# Reading a nanobody's interface with FliS, mutation by mutation

A glutamate on a helix, right beside a patch of hydrophobic side chains, marks this site on FliS, the flagellar secretion chaperone from Syntrophobacterales. The binder is a nanobody of 119 residues. None of these nanobodies has been made or assayed, so every structure and outcome is a prediction.

Target sequence: MPNPVDTYRKTGVETADPLKLVIMCYDAVIDDLRKAKEYHQEKNLEATYDRVRHAQDVITELLVALDYEKGGDIAVNLGRLYNFVLRQLIVVNSRTDPQHYETLIKLLEELKGAWEQIATQQGASLGTQNGGTIVG

Starting nanobody: EVKLVESGGGLVQPGGSLRLSCAASGFSDNLLSMGWYRQTPGKQRDLVADIRILGRTNYGDSVKGRFTISRDNTKNTVYLQMNSLKPEDTAVYYCARRRFDLPSFYAYWGQGTQVTVSS

Computed backbone of the complex, before any changes:
Amino acid sequence: MPNPVDTYRKTGVETADPLKLVIMCYDAVIDDLRKAKEYHQEKNLEATYDRVRHAQDVITELLVALDYEKGGDIAVNLGRLYNFVLRQLIVVNSRTDPQHYETLIKLLEELKGAWEQIATQQGASLGTQNGGTIVG
Amino acid sequence: EVKLVESGGGLVQPGGSLRLSCAASGFSDNLLSMGWYRQTPGKQRDLVADIRILGRTNYGDSVKGRFTISRDNTKNTVYLQMNSLKPEDTAVYYCARRRFDLPSFYAYWGQGTQVTVSS
């Protein structure tokens, strides 16, 4: 299986843990959507759209960072998912569908969980010698 | 308290190099998007370089190829490596971070550090 970090292009970030940055992006988008839902319910449309726009900016960074040459099918599938999320954020219109926020939040939480599981496996796979009781 | 503290400015001869640092503290979250801006007297602040959370960079046209922005997330610090400096690069350089909890693009700003390129 290709290295999951190869799904994203390497750039000018000096960090020991690029996969952690991806997970942080998911956390940021999920927080944006939770807050947008709350502001929407309060009828604070300006705050709602500011949060949705920030979520769009973060998802755009994830989409633009995809490396289709090295990431193969995983990158393609993520690209399709990120484009779907961006289209939903364009039509997350408003005050009439708070369930729409929850649907996107649940999707992103599932994807985040998959990345977190990969991060655990990368840490464990370097140290595993004694038989494969690896939760993962 | 939220703080952005710039360092590394100074006087340098044309063709020389400087490295600016911006240490971020007081933010409870991670370093999402930060950048460097510069200002000469009487003008608005111009983008020099920024770096997004996944490391995508953007540069002002006049500094492309000479300046490099980078980030060390373990130190919450952003750097600007400035090579082949010209007198036109003389300015006050500000570190900035975007703010996400208000309706706007208000950035948190540091106090600025002076860079002077002169013989």

Numbering runs sequentially along each chain, without an antibody scheme. In the starting model, the nanobody's CDR2 forms salt bridges from Arg52 and Arg56 to that glutamate, FliS Glu61, and sets Leu54 against FliS Leu21, Cys25 and Leu62. In CDR3, Arg98 pairs with FliS Asp57 and Phe100 rests on FliS His54, while the framework meets a target loop at Val13 and Glu14. Each mutant is compared with its parent, the best design up to that point.

## G55T and D101W

Together, G55T and D101W are predicted to be unfavorable for binding. In the parent, Gly55 of CDR2 has a backbone hydrogen bond with FliS Thr11, and Asp101 of CDR3 only grazes FliS Arg51. The mutant cannot be placed reliably on the target. Either larger side chain could be responsible, and neither is kept.

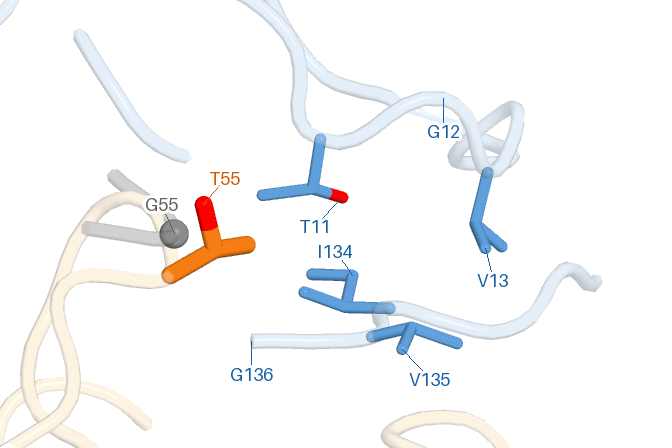
G55T near FliS Thr11, Gly12 and Val13, with the old side chain in gray, the new one in orange and target residues in blue. In every panel, a dashed line is a polar contact in that particular model; the description keeps to bonds found in a majority of the models.

## L31I

L31I is expected to render the nanobody more potent at binding FliS. Leu31 in CDR1 has no consistent partner, whereas isoleucine brushes FliS Met24. Meanwhile, the salt bridge from the binder's Arg98 to FliS Asp57 disappears, so the contacts do not really explain the gain. This mutant becomes the parent.

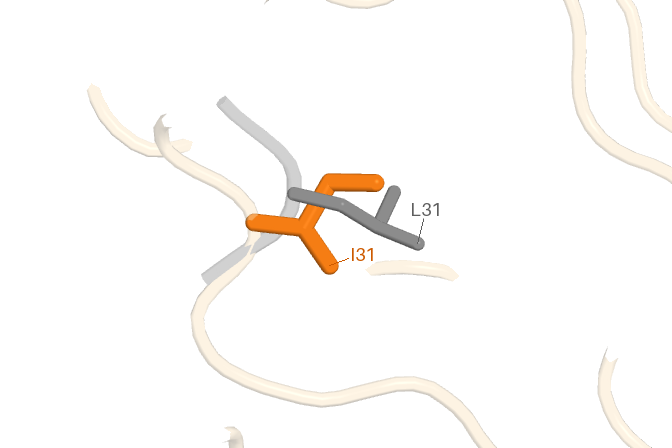
L31I, with no target residue near enough to draw.

## D29F

With D29F present, the nanobody's hold on FliS is predicted to loosen. Asp29 in CDR1 lies at the fringe of FliS Met24, and with phenylalanine there the model finds no dependable binding orientation. A nearby methionine is apparently not enough to accommodate an aromatic ring in place of a small, charged side chain. Asp29 stays.

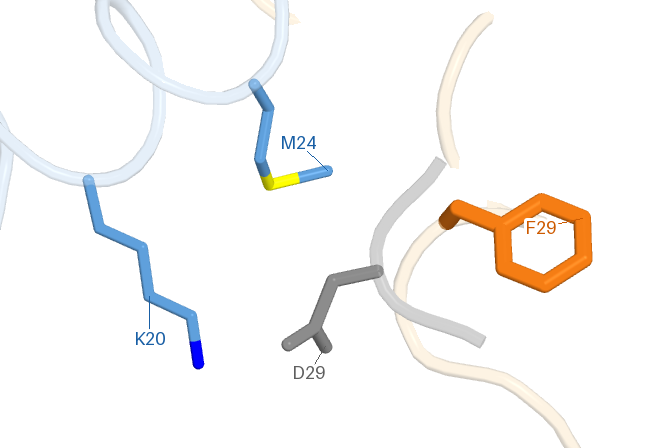
D29F laid onto the parent's pose, with FliS Lys20 and Met24.

## I31P and L102I

The I31P/L102I mutant probably binds FliS better, going by the prediction. Proline gives up the light CDR1 contact with FliS Met24, while Ile102 in CDR3 just reaches FliS Arg51 and His54, where leucine had no stable contact.

The larger changes are next door. The binder's Phe100 gains packing against FliS Cys25 and a backbone hydrogen bond with FliS His54, and its Pro103 settles against FliS Asp50. The benefit may come from reseating CDR3, though it cannot be assigned from this comparison alone. Both mutations are carried forward.

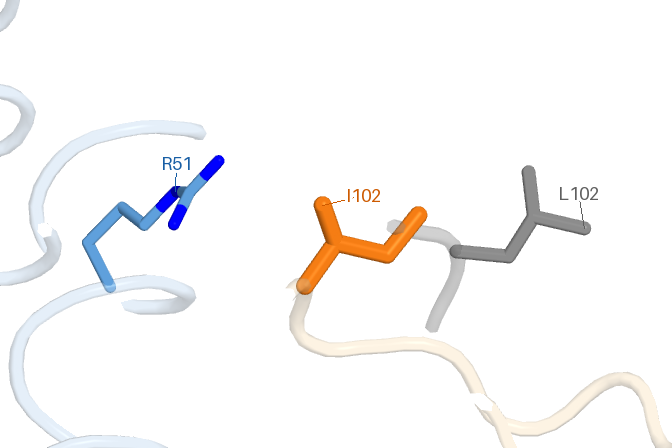
L102I near FliS Arg51, with the old binder laid onto the new pose.

## P31I

With P31I, the modelled engagement with FliS likely fades. The restored isoleucine skims FliS His54, and the nanobody shifts. Its Leu54 gains a backbone hydrogen bond with FliS Thr11. Its Phe100 now leans on FliS His54, but loses the hydrogen bond there and leaves FliS Cys25 and Ala28. In this background proline seems to support a better seat for CDR3, and it stays.

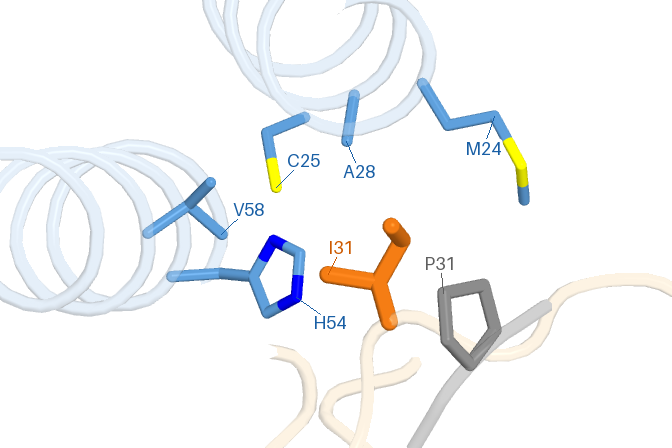
P31I among FliS Met24, Cys25, Ala28, His54 and Val58, with the old binder laid onto the new pose.

## L54V, G55H and F100L

The bottom line on L54V, G55H and F100L is much poorer predicted binding. The parent's Leu54 nestles among FliS Leu21, Cys25, Leu62 and Ala65, its Gly55 lies beside the target loop, and its Phe100 covers FliS Cys25, Ala28 and Val58. The mutant has no convincing placement. Shrinking the hydrophobic anchors and crowding the loop are both plausible causes, and the parent stands.

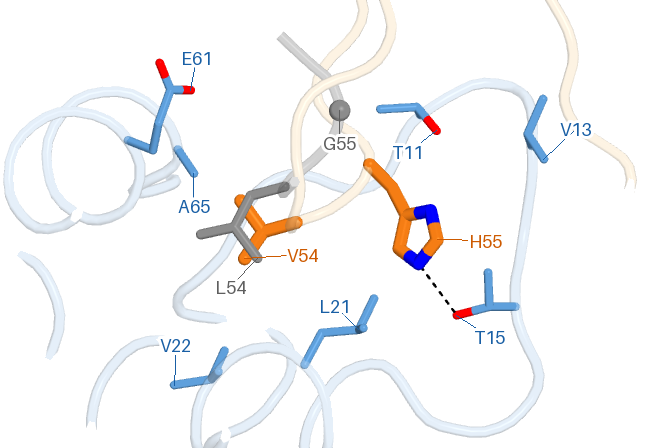
L54V and G55H, with FliS Thr11, Val13, Leu21, Val22, Glu61 and Ala65.

## R52L, L54E and R56S

The combination of R52L, L54E and R56S is computed to be strongly unfavorable for binding. In the parent, Arg52 lies against FliS Glu61, while Arg56 pairs with that glutamate and rests on FliS Val64. The mutations remove these positive charges and put a carboxylate where Leu54 meets the target's hydrophobic patch. Either could explain why no reliable complex emerges. All are dropped.

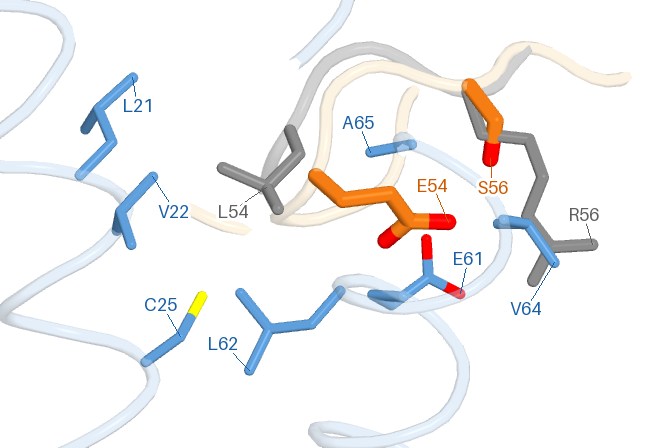
L54E and R56S laid onto the parent's pose, with FliS Leu21, Cys25, Glu61, Leu62, Val64 and Ala65.

## R56L

R56L is predicted to render the nanobody far less potent at binding FliS. Leucine might replace the arginine's nonpolar contact with FliS Val64, but it cannot form the salt bridge to FliS Glu61, and the model no longer settles on an orientation. This suggests that the charge and reach of Arg56 matter in their own right. The arginine remains.

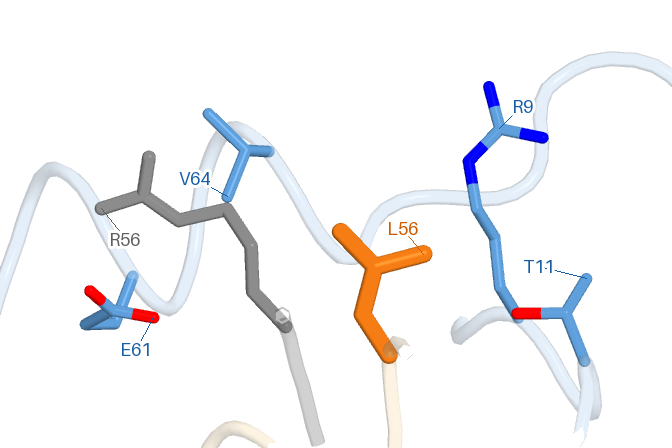
R56L, with FliS Arg9, Thr11, Glu61 and Val64.

## P31I, I102D and F105G

Provided P31I, I102D and F105G are present together, the hold on FliS is expected to tighten. Ile31 makes a backbone hydrogen bond with FliS His54, and Asp102 sits at the edge of FliS Arg53, a complementary charge. Binder position 105 has no lasting contact before or after.

The nanobody also shifts. Its Asn30 gains a backbone hydrogen bond with FliS His54, its Leu32 meets FliS Asp57, and its Leu54 reaches FliS Val22, while framework contacts with FliS Gly12 and Glu14 are lost. Since P31I alone fares worse, the gain presumably depends on one or both CDR3 mutations. All three enter the parent.

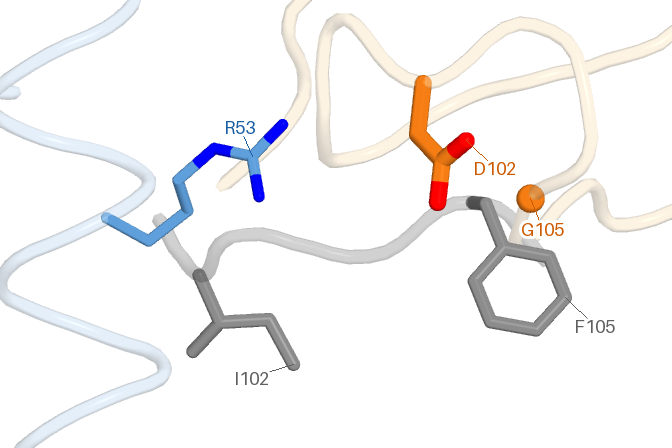
I102D and F105G with FliS Arg53, the old binder laid onto the new pose.

## G55L

The G55L mutant is predicted to bind FliS far worse. The parent's Gly55 passes close to FliS Thr11, Gly12 and Val13, and leucine leaves the complex without a trustworthy arrangement. There may be no room for a side chain, or the CDR2 turn may need glycine's backbone freedom. Both readings fit the earlier mutants carrying threonine or histidine here. Glycine stays.

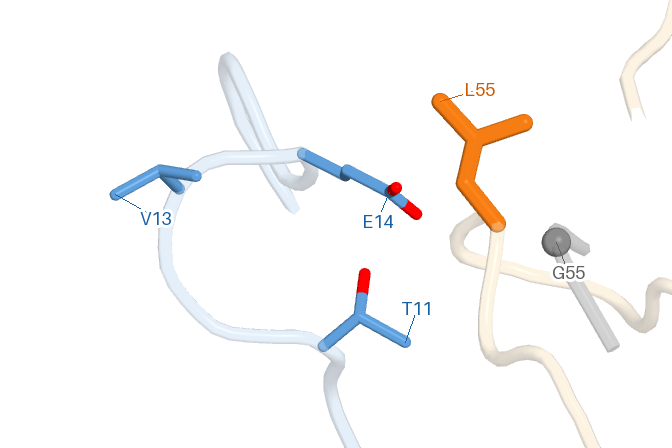
G55L beside FliS Thr11, Val13 and Glu14.

## N30Y

With N30Y, the computed engagement with FliS likely intensifies. Asn30 in CDR1 offers only a backbone hydrogen bond with FliS His54. Tyrosine keeps it and lies along the target helix, over Met24, Asp27, Ala28 and Asp31. A broad ring with a polar tip plausibly suits this partly nonpolar, partly acidic surface.

Elsewhere, the binder's Ile51 gains contact with FliS Val13 and its Arg99 with FliS His54, although its Arg56 leaves FliS Val64. Tyr30 is carried forward.

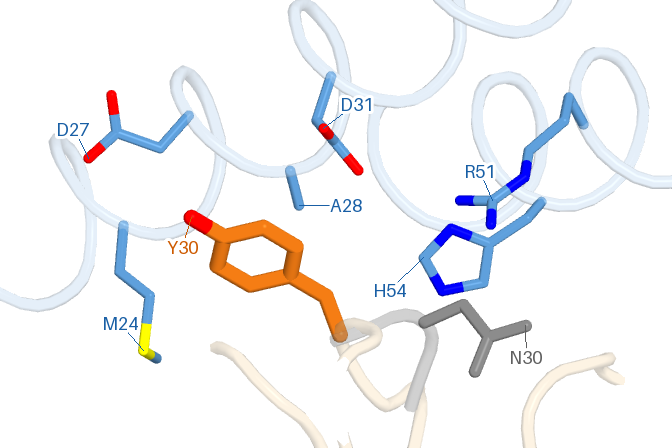
N30Y, with FliS Met24, Asp27, Ala28, Asp31, Arg51 and His54.

## R99S

For R99S, the bottom line is much poorer predicted binding. Arg99 in CDR3 forms a salt bridge with FliS Asp50 and lies against FliS His54. Serine keeps neither contact, and the binder's Ile31 also loses its hydrogen bond. Relieving the arginine's like-charge approach to FliS Arg51 apparently cannot compensate, so Arg99 is retained.

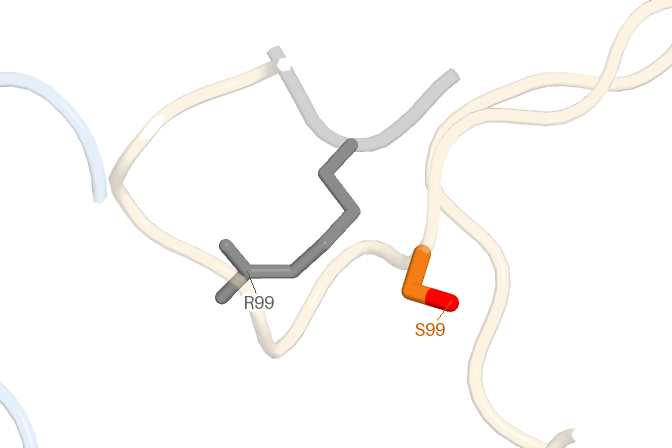
R99S, with the old binder laid onto the new pose and no target residue near enough to draw.

## D101G

D101G is predicted to be highly unfavorable for binding. Asp101 in CDR3 has a backbone hydrogen bond with FliS Asp57, whereas glycine merely brushes FliS Arg53. The binder's Tyr30 also loses its hydrogen bond and its contacts with FliS Asp27 and Asp31, although its Asp29 gains a salt bridge with FliS Arg51. A more flexible CDR3 may unsettle neighboring CDR1. The parent is unchanged.

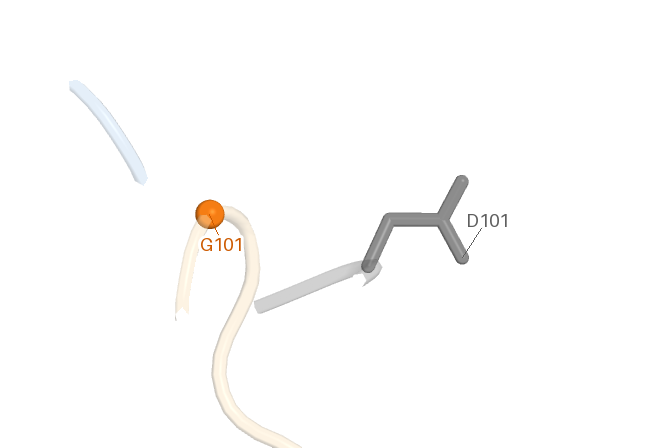
D101G, with the old binder laid onto the new pose and no target residue within drawing range.

## Y30I

Y30I is expected to render the nanobody much less potent at binding FliS. Isoleucine still covers FliS Met24 and Ala28, but misses the target's Asp27 and Asp31. Binder residues 30 and 31 both lose their backbone hydrogen bonds with FliS His54, and contacts along the target loop rearrange. Hydrophobicity alone seems a poor substitute for the length and flat face of tyrosine, which stays.

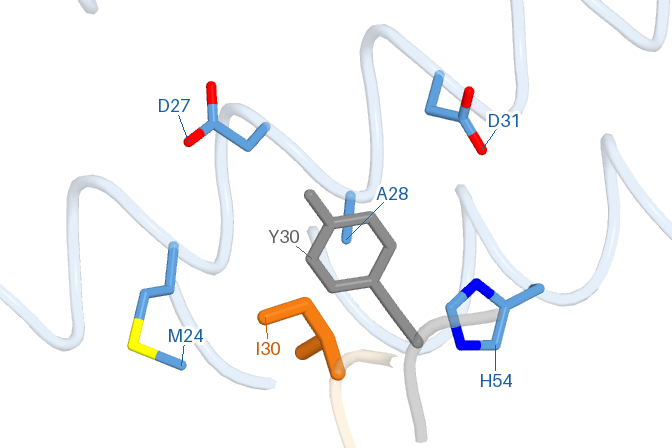
Y30I, with FliS Met24, Asp27, Ala28, Asp31 and His54.

## L32Y

With L32Y present, the hold on FliS is predicted to loosen sharply. Leu32 in CDR1 fits against FliS Asp57 and Val58, and the tyrosine mutant cannot be positioned with any assurance. The ring is probably too bulky for this spot against the helix. Leucine is kept.

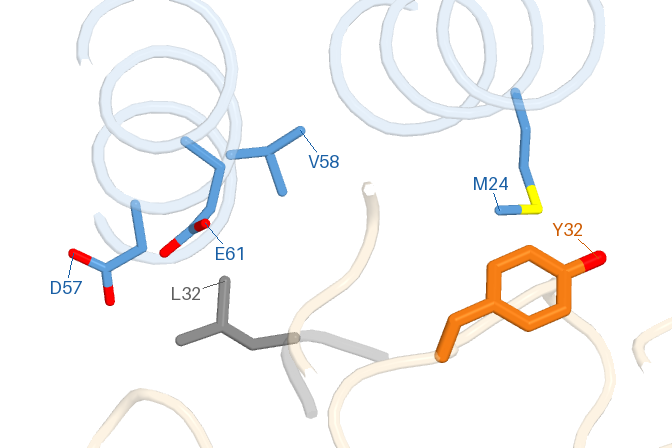
L32Y laid onto the parent's pose, with FliS Met24, Asp57, Val58 and Glu61.

## N30Y, L31I, L102D and F105G together

The best design overall carries these four differences from the start. Its predicted binding is far better, with moderate confidence in the modelled interface.

Final nanobody: EVKLVESGGGLVQPGGSLRLSCAASGFSDYILSMGWYRQTPGKQRDLVADIRILGRTNYGDSVKGRFTISRDNTKNTVYLQMNSLKPEDTAVYYCARRRFDDPSGYAYWGQGTQVTVSS

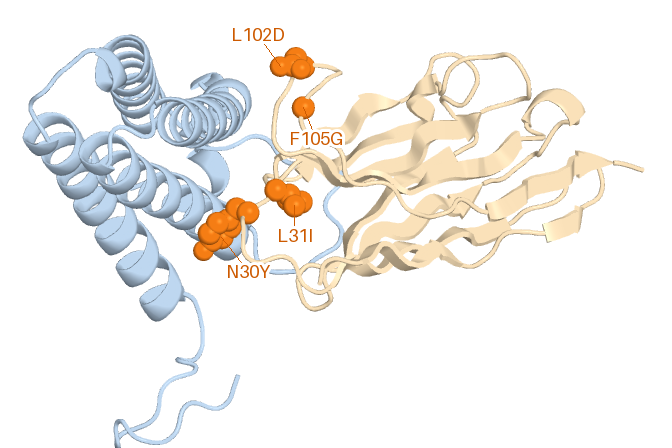
The whole final complex, with FliS in pale blue, the nanobody in pale orange and the side chains that differ from the start as orange spheres.

## What FliS wants from a binder

In CDR2, the predictions favor arginines at 52 and 56 facing FliS Glu61, with Ile53 and Leu54 on the adjoining hydrophobic patch and Gly55 against the target loop. Of these, only Arg56 and Gly55 are backed by single mutations.

In CDR1, they favor tyrosine at 30 along the target helix, leucine at 32, and backbone hydrogen bonds with FliS His54. The choice between isoleucine and proline at binder position 31 appears to depend on CDR3.

In CDR3, the favored model pairs Arg99 with FliS Asp50 and Asp102 with FliS Arg53. It also sets Phe100 against FliS Asp50, Arg53 and His54, and keeps the backbone hydrogen bond between Asp101 and FliS Asp57.

On the binder, the predictions argue against added bulk at 29, 32 or 55, against removing the positive charge at 56 or 99, against isoleucine in place of Tyr30, and against glycine at 101.